Side-chain variants of a minibinder against Mycoplasma mobile adenylate kinase

The binder covered a patch of Mycoplasma mobile adenylate kinase made of helices and an adjoining loop, where exposed hydrophobic side chains lay among serines and charged residues.

Target sequence: MIRNLIFLGAPGSGKGSTALEISTKYDIEHISTGEIFRNEIKNKTPLGLKVAEIVNDGKYVPDELTNQIVLKKLKELKQENKKFILDGYPRTLNQAMFLSSVLDEKILAVLLEVPTNLIIERLSFRRICPICKSIYHLKYNPSKKGEFCENHLENLTKIEARQDDSEESIKKRLKIYNEETKPMIDYYKKNQSLVVINSEESVKKVASLVIKKVFND

Starting binder, 94 residues: QSSGHSSSYNEDRYEEAIDGVQDLKKEVDKAIAGKSKRFKDAVDDLFLEFRLSLFYFFMANNDDEDELKRLFDGFYAALGTTLETYGKLDQLQQ

Binder helix 1 ran across target M97, S100 and S101, reaching Y187 and K190 on one side and the loop from L103 to K106 on the other. Helix 2 lay against target M97, F98 and V102 and also reached that loop. All structures and effects on binding were computed, judged from a predicted interface rather than measured.

The first step combined S7F, at a helix 1 serine with no lasting target contact, and R51H in helix 2. R51 had hydrogen-bonded to the backbone of target S101, V102 and L103 and formed a salt bridge with D104. Modeling suggested that the binder lost much of its affinity relative to the starting design, which remained the baseline. No reliable placement emerged. Histidine probably lacked arginine's reach and charge, although the two substitutions were not separated.

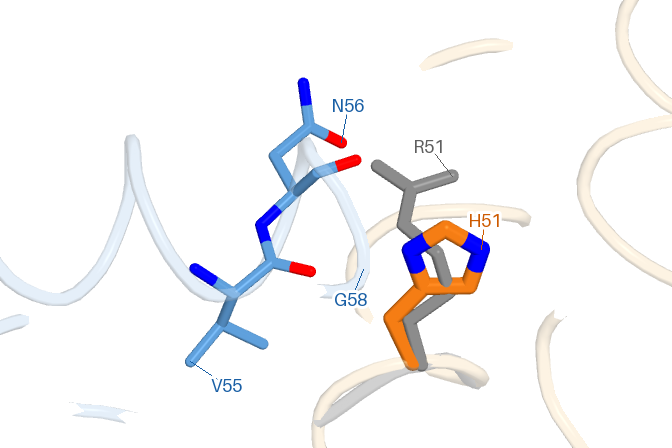
R51H, with the old side chain gray, the new one orange, and target V55, N56 and G58 blue. Only one of the repeated predictions is pictured each time, with dashes for its possible hydrogen bonds; a bond that most other predictions lack is treated as absent in the text.

The next step evaluated R51Y alone, replacing the same arginine at the target loop, and the result was a far looser predicted binder than the baseline. The binder sat differently, with Y51 against target V55 and N56. Presumably a neutral ring could not donate several hydrogen bonds while also pairing with an aspartate.

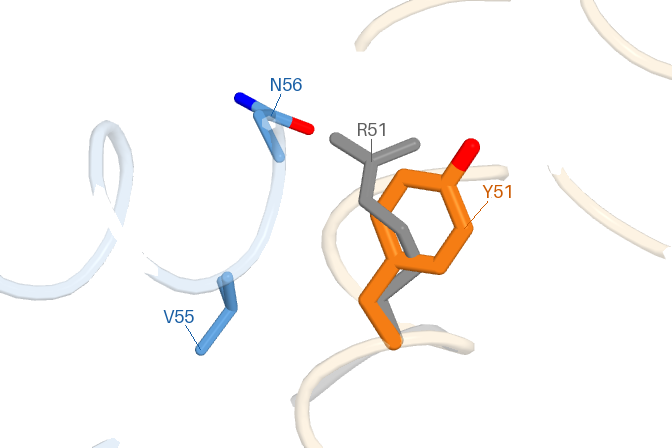
R51Y with target V55 and N56.

D19N removed the charge from a helix 1 aspartate that had paired with target K106. With it in place, the binder appeared in the prediction to outbind the baseline slightly, and D19N was carried forward. N19 only grazed K106. Elsewhere, binder E11 lost its packing against target L93, binder R51 lost its hydrogen bond to target V102, and binder K25 approached the like-charged target K78. These changes did not explain the small gain.

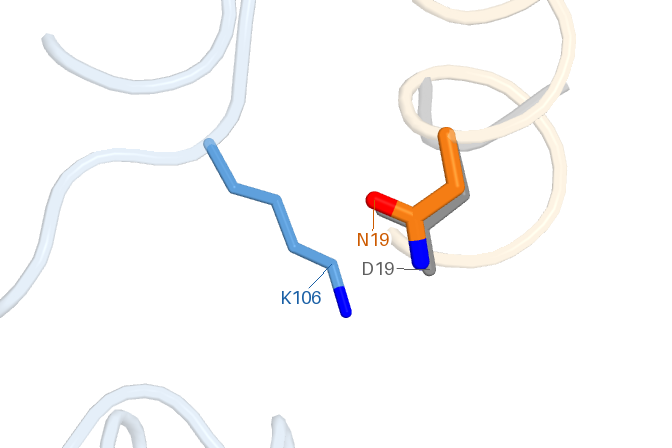
D19N with target K106.

I18F enlarged a helix 1 residue that rested on target S100 and S101. The calculation indicated that it might render the binder far less potent than the baseline. The complex could not be modeled with confidence, perhaps because the ring needed more room than the helix had against these small serines.

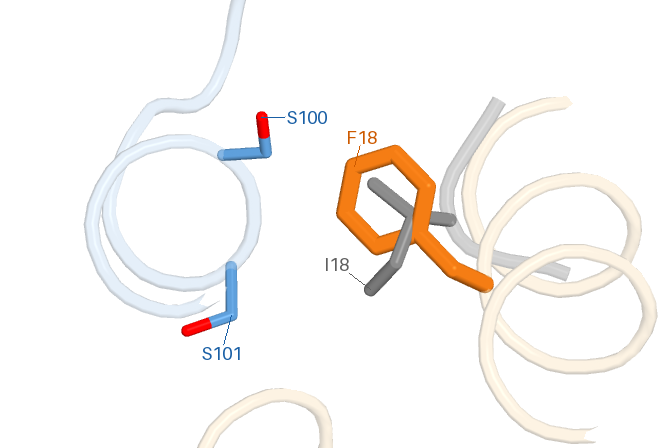
I18F with target S100 and S101.

F55W changed the helix 2 ring lying against target M97 and F98. Against the baseline, predicted binding was far weaker. No dependable binding mode was found, suggesting that this hydrophobic spot fitted a phenyl ring better than the bulkier indole.

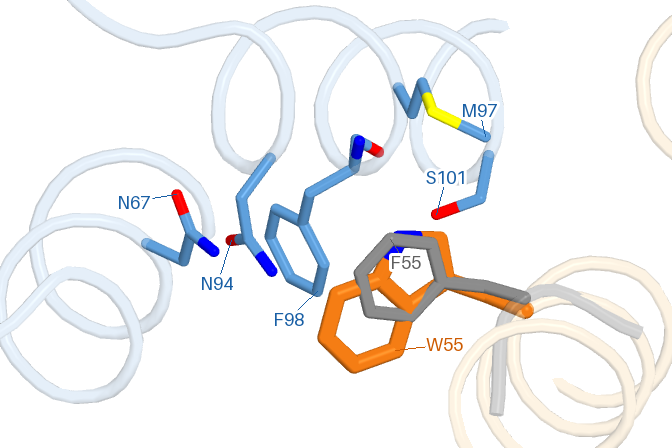
F55W with target N94, M97, F98 and S101.

Y14M and R51S came together. In helix 1, Y14 had leaned on target M97 and hydrogen-bonded to the backbone of M97 and S101, while R51 held target S101, L103 and D104. Modeling suggested a large loss of affinity upon the double substitution. The binder's position became uncertain. Serine was probably too short to replace arginine, though the methionine's share was unknown.

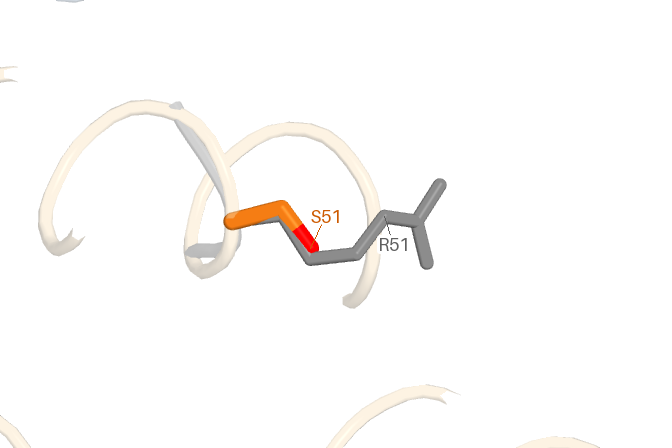
R51S, with no target residue near enough to be drawn.

The following step paired S8D, at a helix 1 position without a regular partner, with R51Y, again replacing the arginine that bridged to target D104. The resulting binder was computed to be far looser than the baseline. D8 found no partner either, and Y51 met target V55 and N56 in an altered arrangement. The resemblance to R51Y alone pointed to the missing arginine.

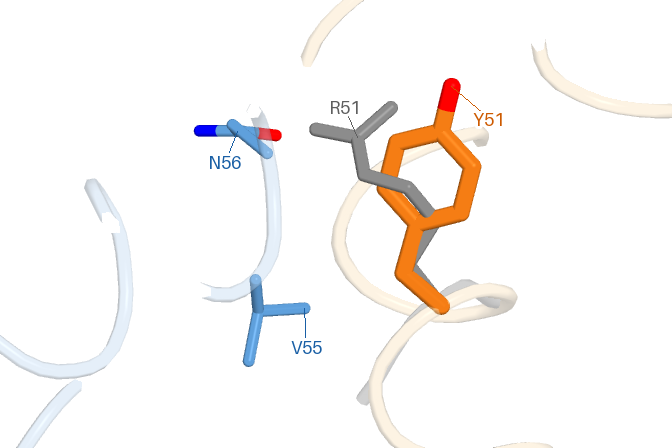
R51Y in the S8D variant, with target V55 and N56.

R51A and F55Y altered successive turns of helix 2, where arginine had gripped the target loop and phenylalanine had covered target M97 and F98. With both in place, the modeled binder appeared to fall far short of the baseline. It had no convincing docking. Alanine offered none of arginine's polar contacts, and the tyrosine hydroxyl may have been costly to bury, so either could have contributed.

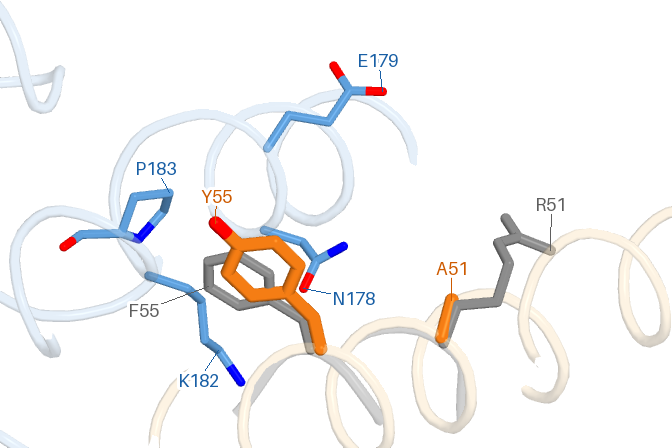
F55Y and R51A with target N178, E179, K182 and P183.

R51L and L52M replaced the loop-binding arginine and its neighbor, which had touched target F98. By prediction, the pair might leave the binder much less potent than the baseline. No new contacts could be trusted. Leucine's inability to make side-chain hydrogen bonds was a plausible cause, but L52M was never tested alone.

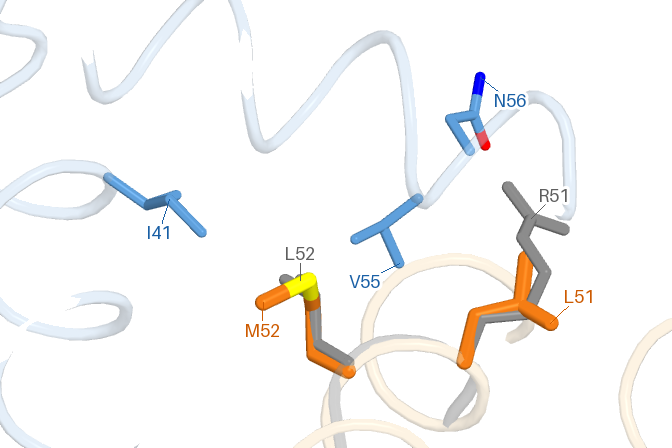
R51L and L52M with target I41, V55 and N56.

Y14V and F55M removed two aromatic rings that both lay on target M97, one from each binder helix. Compared with the baseline, expected binding was much weaker. The binder could not be placed reliably. Losing both rings may have dismantled the packing around M97, with neither substitution individually implicated.

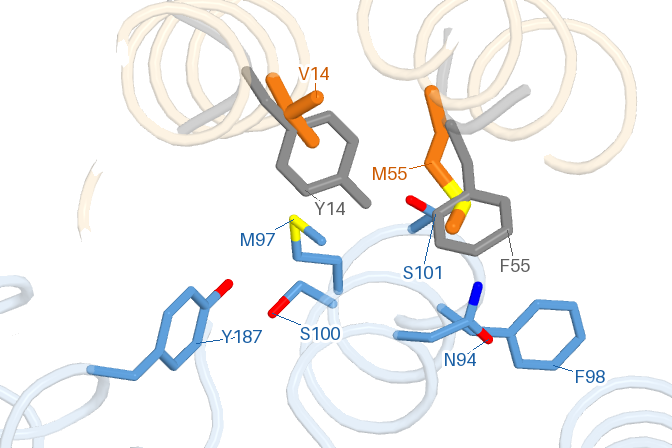
F55M and Y14V with target M97, F98, S100 and S101.

S8E and Y14F lengthened an unengaged serine and removed the hydroxyl from the tyrosine that bonded to the backbone of target M97 and S101. Modeling suggested that the binder gained affinity, and both substitutions joined D19N in the baseline. F14 nestled against target M97 and S100, while E8 just brushed target K190. The hydroxyl's bonds may not have repaid the cost of shedding water, but the gain belonged to the pair.

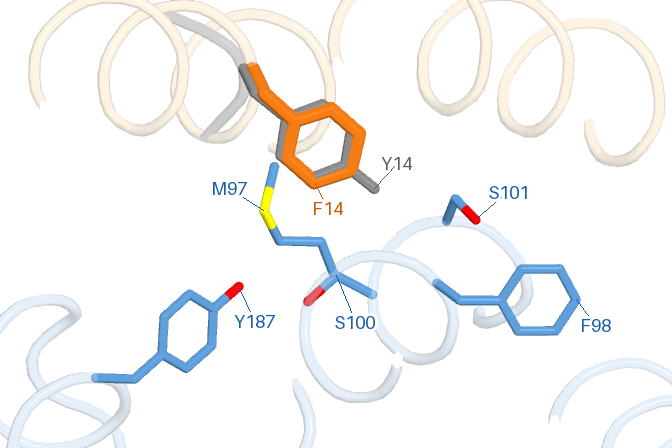
Y14F with target M97, F98, S100, S101 and Y187.

Under evaluation next were E11K and F14T. In helix 1, E11 had lightly touched target L93, M97, Y187 and K190, and F14 had covered M97 and S100. The result was a looser predicted binder than the baseline. K11 lay against target L93 and M97, and T14 kept only M97. Binder F55 gained contact with target S101, while binder E15 lost target N191. Either the smaller side chain at 14 or a positive charge near target K190 could have been responsible.

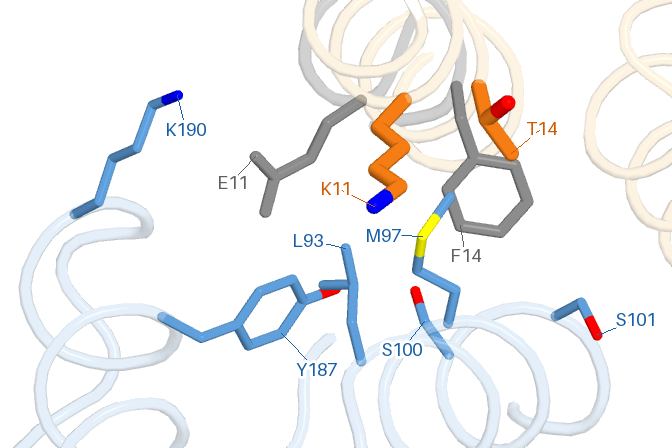
E11K and F14T with target L93, M97, S100, Y187 and K190.

F14Y restored the hydroxyl to the ring on target M97 and S100, while L52F enlarged the leucine on target F98 and V102. With these in place, the binder appeared in the model to underperform the baseline by a wide margin. Its placement was unresolved. Since earlier designs had docked with tyrosine at 14, crowding by F52 was the likelier cause, though it was not isolated.

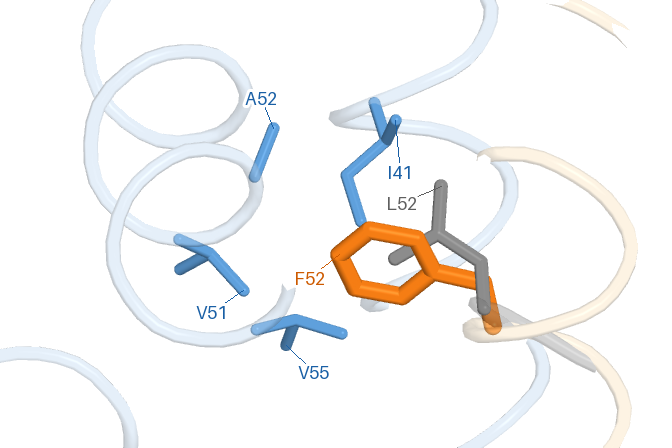
L52F with target I41, V51, A52 and V55.

F14S, on its own, took the ring away from target M97 and S100. The prediction was that it might render the binder less potent than the baseline. S14 scarcely reached M97, and binder I18 lost its contact with target S100. The ring therefore seemed to supply useful hydrophobic surface and to steady the neighboring packing.

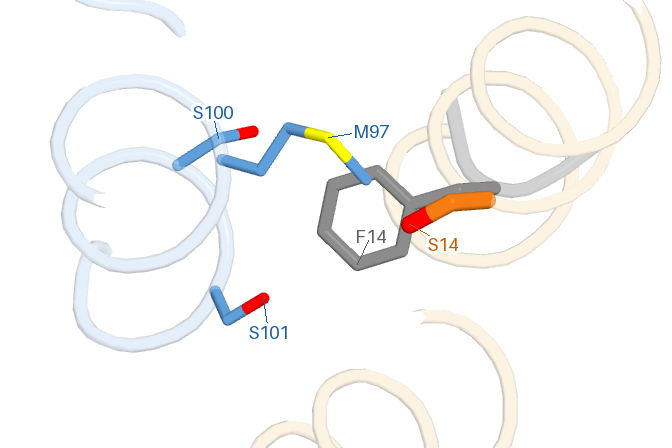
F14S with target M97, S100 and S101.

E15I was combined with K35R. In helix 1, E15 had hydrogen-bonded to target Y187 and rested against Y187 and N191, whereas K35 sat in a binder loop without consistent target contact. Versus the baseline, predicted binding was stronger, and both were kept. I15 fitted against target Y187, K190 and N191, binder N19 gained a hydrogen bond to N191, and R35 stayed unengaged. Isoleucine plausibly suited the tyrosine ring and the aliphatic stem of the lysine, although a contribution from K35R could not be excluded.

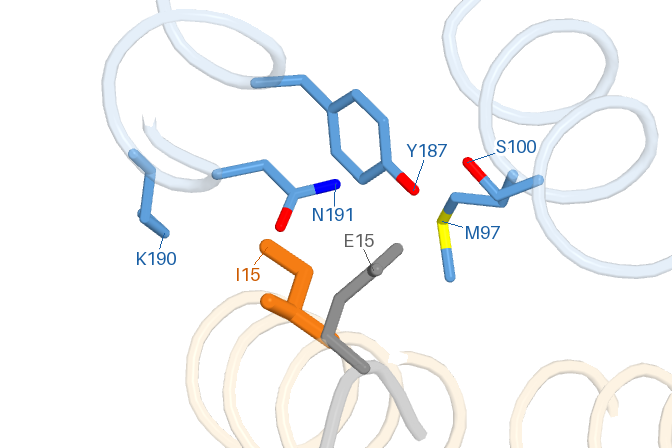
E15I with target Y187, K190 and N191.

That variant, carrying S8E, Y14F, E15I, D19N and K35R, was the best of the series. It ranked far above the start in predicted binding, and its interface was modeled with confidence.

Final binder: QSSGHSSEYNEDRFIEAINGVQDLKKEVDKAIAGRSKRFKDAVDDLFLEFRLSLFYFFMANNDDEDELKRLFDGFYAALGTTLETYGKLDQLQQ

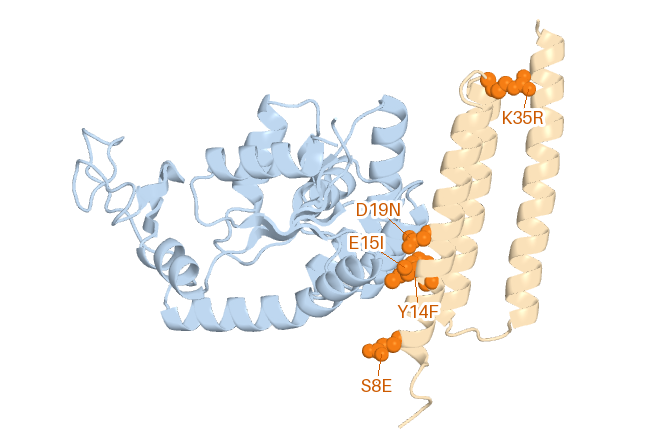
The whole final complex, with the target pale blue, the binder pale orange, and side chains that differ from the start as orange spheres.

For this target, the predictions favored a closely fitted hydrophobic center beside a polar anchor. The anchor was arginine at binder position 51, bonded to the backbone of target S101 and L103 and paired with D104. Every variant lacking it fared far worse. Binder Q22 and K25 engaged the same loop, and binder D12 and D44 paired with target K190 and K78, respectively, though none of these was varied.

In the center, the predictions favored phenylalanine at binder positions 14 and 55 around target M97, isoleucine at 18 over S100 and S101 and, less certainly, leucine at 52 on F98 and V102. Toward target Y187 and N191, they leaned to a hydrophobic residue at 15, tested only in a pair, and slightly to a neutral amide at 19. They argued against replacing the arginine, shrinking position 14 to a small polar residue, or putting bulkier rings at 18, 55 and probably 52.